Client: The target is the Tetracyclin repressor-like C-terminal domain-containing protein from Kribbella.

Target sequence: MTPDHPTDQNAVRNLDSPRQLADWAQTLVAHHKRQLASPAPSPRPAGIDDSSSASLHRTWDDLSAGFVSLQHKNLLVDGADPAVLATAFMAALQGGYLLSAIARHTGPLEIAVEMALRQVARSLTDEPPRPHDRSHR

Starting nanobody sequence: EVQLVESGGGLVQPGGSLRLSCAASGGTYLIEWTGWFRQAPGKEREFVAAIRSSFGDTAYADSVKGRFTISADNSKNTAYLQMNSLKPEDTAVYYCAKGVFREVDDWGQGTLVTVSS

Predicted structure:
Amino acid sequence: MTPDHPTDQNAVRNLDSPRQLADWAQTLVAHHKRQLASPAPSPRPAGIDDSSSASLHRTWDDLSAGFVSLQHKNLLVDGADPAVLATAFMAALQGGYLLSAIARHTGPLEIAVEMALRQVARSLTDEPPRPHDRSHR
Amino acid sequence: EVQLVESGGGLVQPGGSLRLSCAASGGTYLIEWTGWFRQAPGKEREFVAAIRSSFGDTAYADSVKGRFTISADNSKNTAYLQMNSLKPEDTAVYYCAKGVFREVDDWGQGTLVTVSS
């Protein structure tokens, strides 16, 4: 089994830490880079269909649940709203994919993901990074 | 696997300046920060400063704000800590670190900074 599968939606539904969200987003960028490097032409986007709409809704719901999980763990500042964060993150992903398709490289997606993760970082509680003893824990 | 190499430590008089460097190998992570922690004898390792080079966001411990400046050179995968107005209380081993959000993933070997008359 490879942990880098880009469509593992359960990876963000129950977040134990913001790191898991960042890891997931990194795999999306890596996967899209491979798609754009493929010699086979990508099919043009079809009109809206149920499986495409269902997949987007699932991702959106999973992100919402993930941010709720972080809130439950007291990792989000007071006033941060999980639904707002998930919607903004989802919008960044969709805009990034669209512009990357136009540009035919992952630069726009990378920018969009970095901006979204920066907004997440600003919504985390304001504690500095803590040392961790990797040999014992 | 990321390797971190610090340089620039040494002995300096109070009021003096030093510049630390941290060169890293690897690291394609989008939101990764690079920064420094320090550990004085008999004390816990404490956060000093960090930068996310993709947007230039910085964070500083209160004890160093206004005196220390962190920066990055993405083309060299290197971060710098300019330490001005050094005090005896700044004496410590300074460790370069990389991580994501609040988690430290990798540590350097450390470089000693001594501030003494």

Consultant: The structures and binding effects here are predictions, so experiments could show something different.

Client: The first trial changes the binder by Tyr29Ser/Arg102Leu/Val104Met, numbering each chain sequentially. Does that cost us any binding?

Consultant: Yes, a large loss is predicted. In CDR1, Tyr29 lies against target Ala22, Asp23 and Gln26, with hydrogen bonds to Asp23 and the Ala22 backbone. Arg102 and Val104 in CDR3 only graze the target. Losing the tyrosine is a plausible cause, but the variant has no reliable bound structure and the swaps cannot be separated. The starting sequence remains the working design.

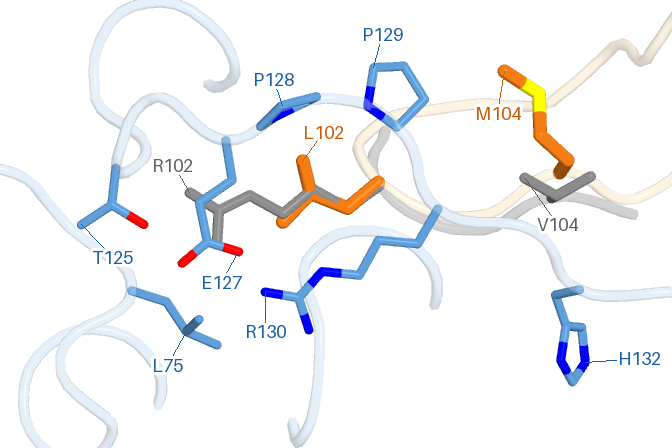
Arg102Leu/Val104Met near target Thr125, Glu127 and Arg130, with old side chains in gray, new ones in orange and target residues in blue. The close-ups each come from a single predicted structure, whose polar contacts are dashed; the description keeps to bonds found in a majority of the models.

Client: Would Leu30Gly/Trp33Phe bind less well than the working design?

Consultant: Yes, it is predicted to bind less well. Both sit in CDR1, where Leu30 rests against target Gln26, Val113 and Glu114, while Trp33 has no consistent contact. Glycine removes the leucine side chain and makes the loop more flexible, which may explain the decline, though the new contacts are uncertain and Trp33Phe could contribute.

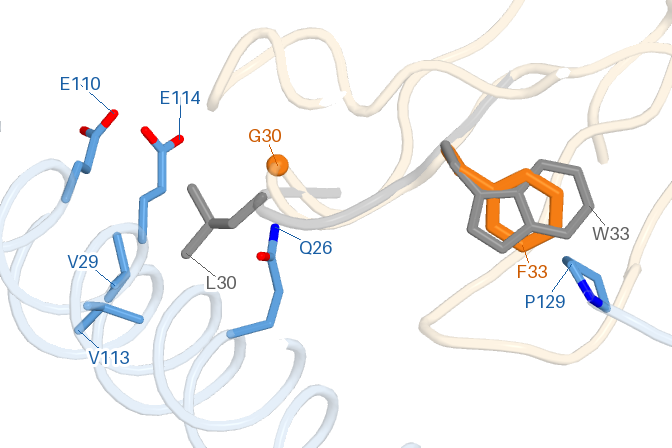
Leu30Gly/Trp33Phe laid onto the earlier design's pose, near target Gln26, Val113, Glu114 and Pro129.

Client: We are deciding what to keep, so should Tyr29Ala/Ile31Leu bind worse than the working design?

Consultant: Yes, worse, by prediction. Alanine gives up the ring and hydroxyl of Tyr29, and leucine moves the branch in a side chain that touches target Leu117. Either could spoil the fit of CDR1, but the variant cannot be placed well enough to tell.

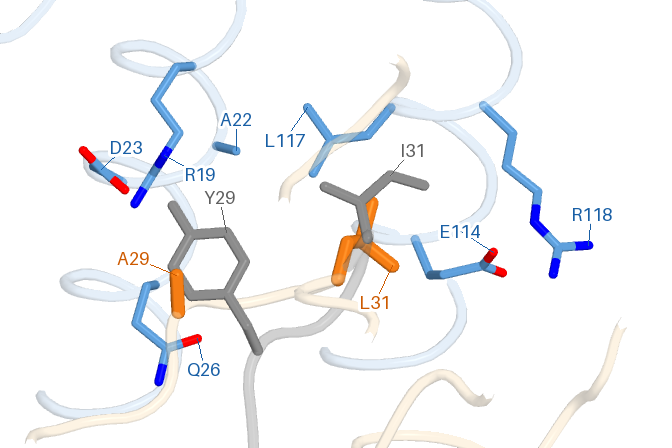
Tyr29Ala/Ile31Leu near target Ala22, Asp23, Gln26 and Leu117.

Client: Would Tyr29Gln alone tighten or loosen the grip?

Consultant: It is predicted to tighten it, and this becomes the working design. Gln29 trades the tyrosine's contacts for a hydrogen bond to target Arg19. Nearby, binder Leu30 gains contact with target Ala25, and the backbone of binder Ile31 gains a hydrogen bond to target Glu114. The slimmer, flexible amide may let the whole loop settle better against these helices.

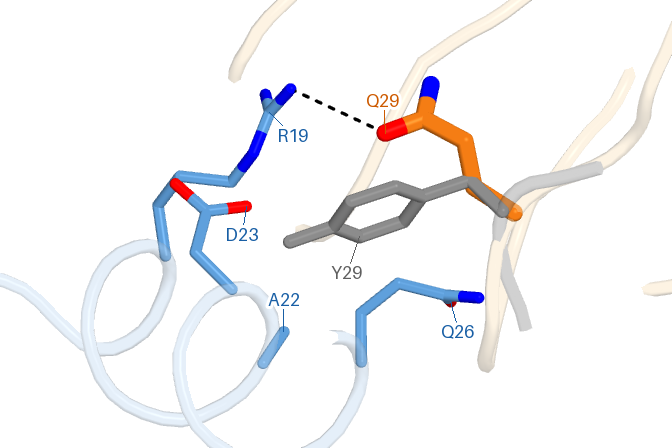
Tyr29Gln with target Arg19, Ala22, Asp23 and Gln26.

Client: Should I expect Leu30Phe to boost binding?

Consultant: No, expect about the same, so Leu30 stays. Leucine touches target Ala25, Gln26 and Leu117. Phenylalanine also reaches target Val29, Glu110, Val113 and Glu114, but loses the Ala25 contact and the backbone hydrogen bond to Gln26. The gains and losses may cancel, so touching more residues need not help.

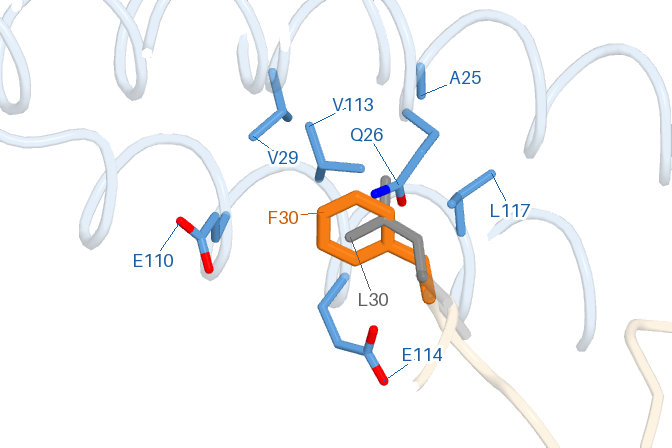
Leu30Phe among target Ala25, Gln26, Val29, Val113 and Leu117.

Client: In which direction does Ile31Thr push binding?

Consultant: Downward, in the predictions. Thr31 keeps the backbone hydrogen bond to target Glu114 and the contact with Leu117, but no longer leans on target Arg118. Threonine branches like isoleucine but is shorter and polar, which suggests that this spot needs the fuller hydrocarbon side chain.

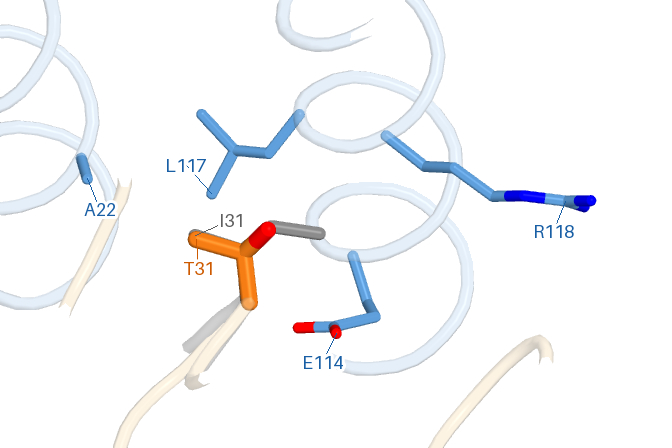
Ile31Thr beside target Glu114, Leu117 and Arg118.

Client: Does Leu30Trp cost us anything?

Consultant: Yes, predicted binding falls sharply. Leucine fits between target Gln26 and Leu117, whereas the tryptophan variant finds no convincing placement. Since phenylalanine is tolerated here, I infer that the larger double ring exceeds the available room.

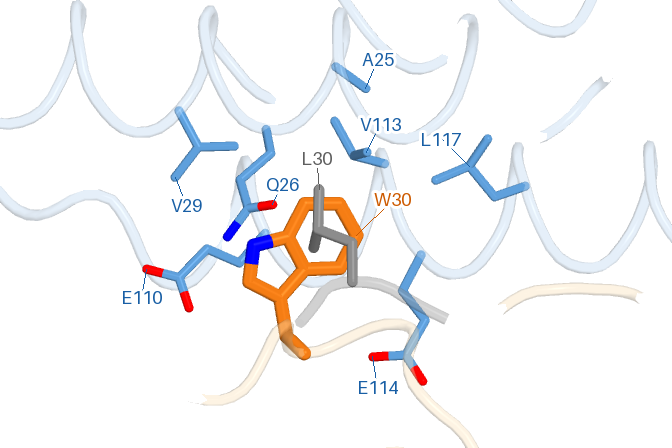
Leu30Trp with target Gln26, Val29, Val113 and Leu117.

Client: Would Leu30Val/Glu103Tyr/Asp106Ile bind less well than the working design?

Consultant: Yes, far less well, as modelled. Valine shortens the side chain at binder position 30, and tyrosine removes the charge with which Glu103 in CDR3 forms a salt bridge to target Arg19. Binder Asp106 makes no lasting contact, though it might support the loop. With no dependable structure for this triple swap, I cannot apportion the loss.

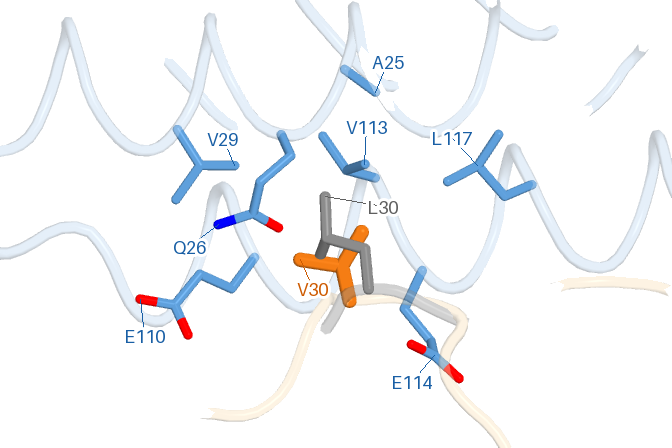
Leu30Val near target Ala25, Gln26 and Leu117.

Client: For choosing which designs to keep, should Asp57Trp bind worse than the working design?

Consultant: Yes, it is expected to bind much worse. Asp57 in CDR2 forms a salt bridge with target Arg118. A bulky, neutral tryptophan cannot replace that charge pairing, and how this variant would sit is unclear. The single swap suggests that the acid is an important anchor.

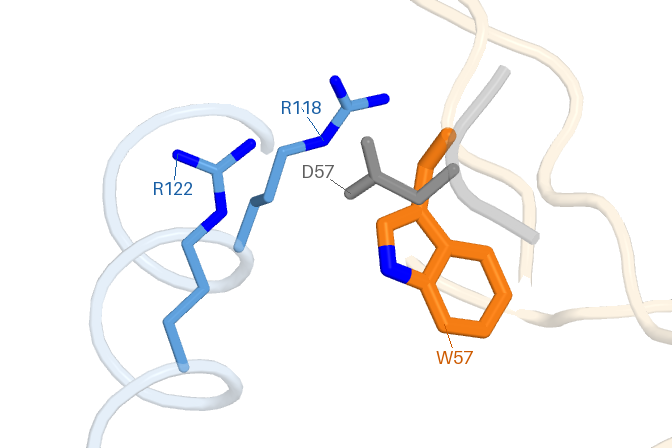
Asp57Trp beside target Arg118 and Arg122.

Client: Would Ile31Val/Phe55Asp/Glu103Ile tighten or loosen the grip?

Consultant: Loosen it greatly, the predictions say. Phe55 in CDR2 covers target Glu114, Met115 and Arg118, and aspartate would replace that ring with a negative charge near the glutamate. Valine trims binder Ile31, while Glu103Ile removes a salt bridge to target Arg19. Each is a possible cause, and no trustworthy bound arrangement emerges to distinguish them.

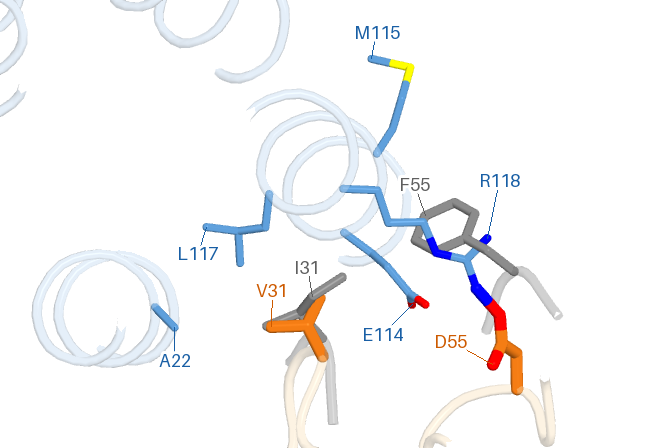
Ile31Val/Phe55Asp with target Glu114, Met115, Leu117 and Arg118.

Client: Should I expect a boost from Gln29Ser/Leu30Phe?

Consultant: No, expect a steep decline. Leu30Phe alone changes little, so suspicion falls on Gln29Ser or on the pairing. Serine may be too short to keep glutamine's hydrogen bond to target Arg19, although the variant's own contacts are unresolved.

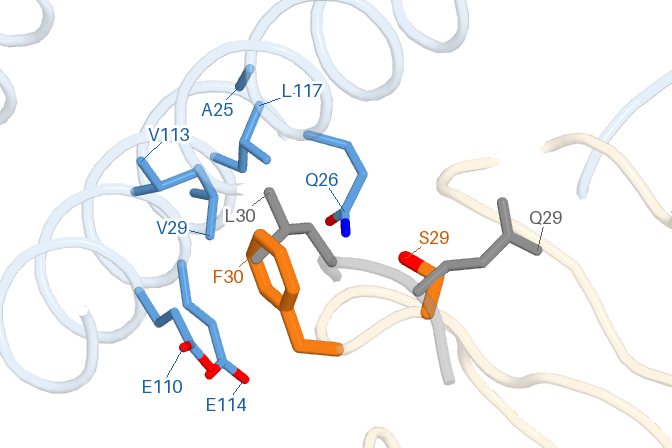
Gln29Ser/Leu30Phe near target Gln26, Val29, Glu114 and Leu117.

Client: Which way does Asp105Tyr push binding?

Consultant: Far downward, as computed. Asp105 in CDR3 joins binder Glu103 in pairing with the positive charge of target Arg19. With neutral tyrosine there, the binder has no clear docking position. The remaining acid apparently cannot compensate, though the added bulk may also matter.

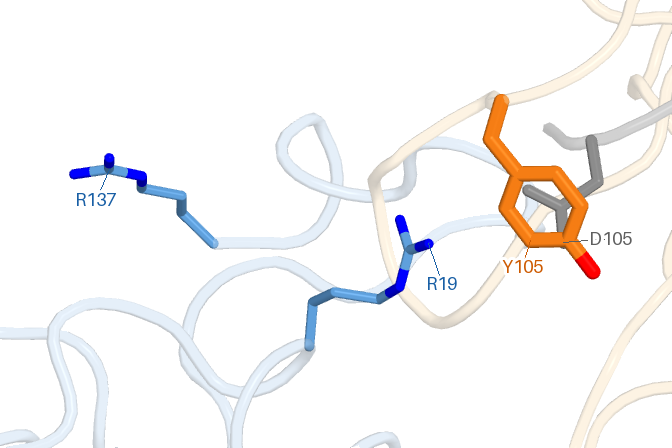
Asp105Tyr with target Arg19 and Arg137.

Client: Does Phe101Ile cost us any binding?

Consultant: Yes, a great deal of predicted binding is lost. Phe101 in CDR3 spans target Pro18, Arg19, Ala121 and Leu124. Isoleucine is hydrophobic too, yet yields no credible complex. This patch probably needs the reach and flat face of an aromatic ring.

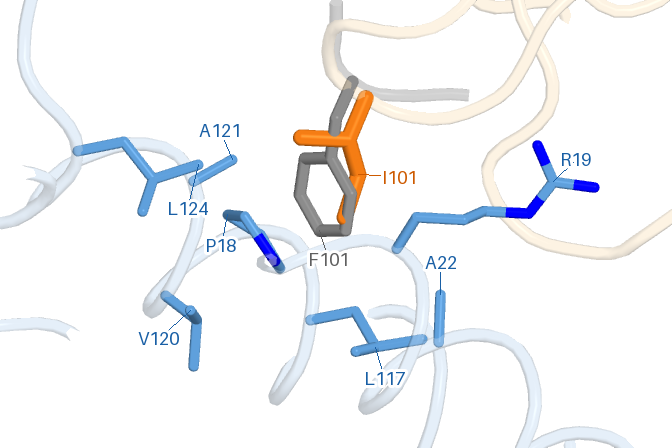
Phe101Ile among target Pro18, Arg19, Ala121 and Leu124.

Client: Would Arg102Phe bind less well than the working design?

Consultant: No, about as well, by prediction. Binder Arg102 forms hydrogen bonds to target Thr125. Phenylalanine exchanges these for nonpolar contact with target Pro18 and Leu124, keeping the contact with Glu127 and the backbone hydrogen bond with Arg130. It looks like an even trade, and the working design still carries only Tyr29Gln.

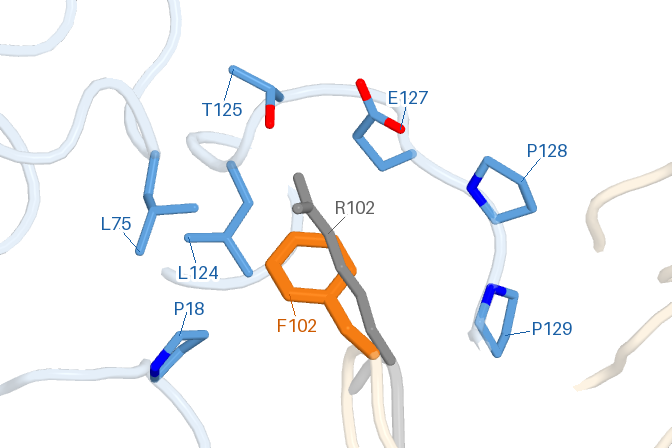
Arg102Phe near target Pro18, Leu124, Thr125 and Glu127.

Client: As we weigh what to keep, should Ser53Thr/Phe101Tyr/Arg102Asn bind worse than the working design?

Consultant: No, it is predicted to bind better, and all three swaps carry forward. Tyr101 retains target Pro18, Ala121 and Leu124, leaves Arg19, and adds Ala22 and Leu117, including a hydrogen bond to the Leu117 backbone. Asn102 gives up arginine's contacts and touches target Asp126, while binder position 53 stays out of steady contact. Elsewhere, binder Arg52 gains a salt bridge to target Glu127, and binder Leu30 loses target Ala25. Keeping the ring while adding a hydroxyl is an attractive explanation, but this trial does not isolate it.

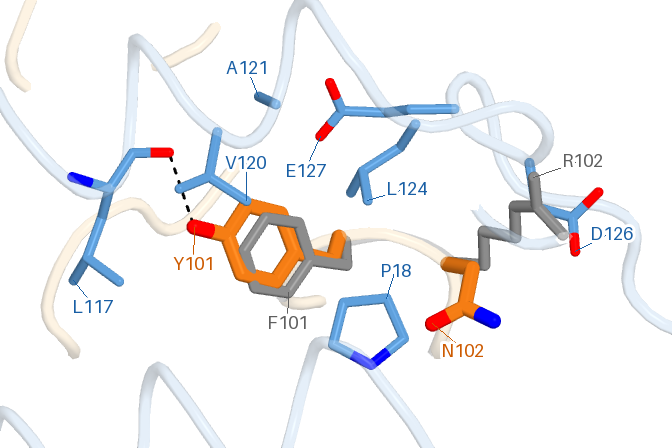
Phe101Tyr/Arg102Asn with target Pro18, Leu117, Ala121, Leu124 and Asp126.

Client: Would Leu30Lys/Ile31Leu tighten or loosen the grip?

Consultant: It is modelled as much looser. Lys30 forms a salt bridge with target Glu114 but gives up Gln26 and Leu117. Leu31 keeps target Leu117 while losing Arg118 and the backbone hydrogen bond to Glu114. Binder Gln29 and Ser54 also lose their hydrogen bonds, and binder Phe55 slips off target Met115. New contacts from binder Trp33 and Tyr101 to target Glu127 and Arg19, respectively, do not make up for it. The added charge pair seems to be worth less than the original close fit.

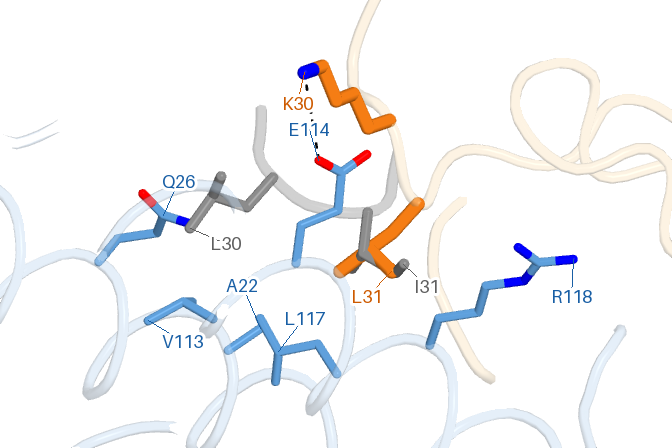
Leu30Lys/Ile31Leu near target Gln26, Glu114, Leu117 and Arg118.

Client: Should I expect Arg52Ile/Asn102Phe to boost binding?

Consultant: Yes, a boost is predicted, and both swaps join the working design. Arg52 in CDR2 pairs with target Glu127 but also sits near the like charge of target Arg118. Isoleucine makes no steady contact, removing both the bridge and the likely repulsion. Phe102 leaves target Asp126 to rest on Pro18, Leu124 and Glu127, and restores the backbone hydrogen bond with target Arg130. Either swap could help. The earlier even result for Phe102 is against arginine in a different background, so it does not settle which.

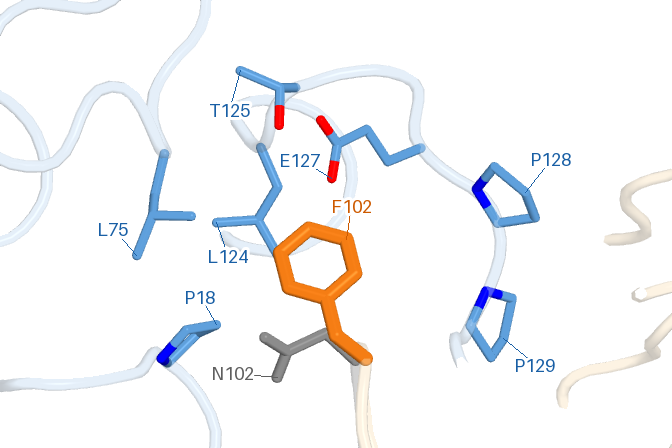
Asn102Phe beside target Pro18, Leu124 and Glu127.

Client: Which design comes out best overall?

Consultant: The one carrying Tyr29Gln/Arg52Ile/Ser53Thr/Phe101Tyr/Arg102Phe. It is predicted to bind far better than the start, with a confidently modelled interface.

Final sequence: EVQLVESGGGLVQPGGSLRLSCAASGGTQLIEWTGWFRQAPGKEREFVAAIITSFGDTAYADSVKGRFTISADNSKNTAYLQMNSLKPEDTAVYYCAKGVYFEVDDWGQGTLVTVSS

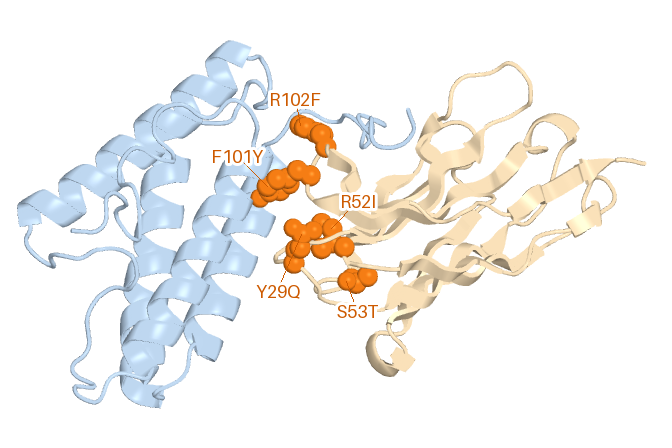
The whole final complex, with the target in pale blue, the binder in pale orange and side chains that differ from the start as orange spheres.

Client: What does this target want from a binder?

Consultant: The predictions favor acids facing its arginines: binder Asp57 for target Arg118, and binder Glu103 and Asp105 for target Arg19. Single swaps support Asp57 and Asp105, while Glu103 changes only alongside other residues.

In CDR1, they favor glutamine at 29 to reach target Arg19, leucine or phenylalanine at 30 between the helices, and isoleucine at 31 against target Leu117 and Arg118. In CDR2, the best design keeps Ser54 hydrogen-bonded to target Glu114 and Phe55 lying along the same helix.

In CDR3, they favor an aromatic ring at 101, where tyrosine can also bond to the target backbone. Position 102 is more permissive, with phenylalanine in the best design. Binder Trp33, Phe37, Phe47 and Trp107 add aromatic surfaces against the target's proline-rich loop, though their individual contributions are untested.

On the binder, the predictions argue against replacing the anchoring acids with bulky neutral residues, putting tryptophan at 30 or threonine at 31, and removing the ring at 101. With less certainty, because the swaps come in groups, they also disfavor very small residues at 29, glycine, valine or lysine at 30, and an acid at 55.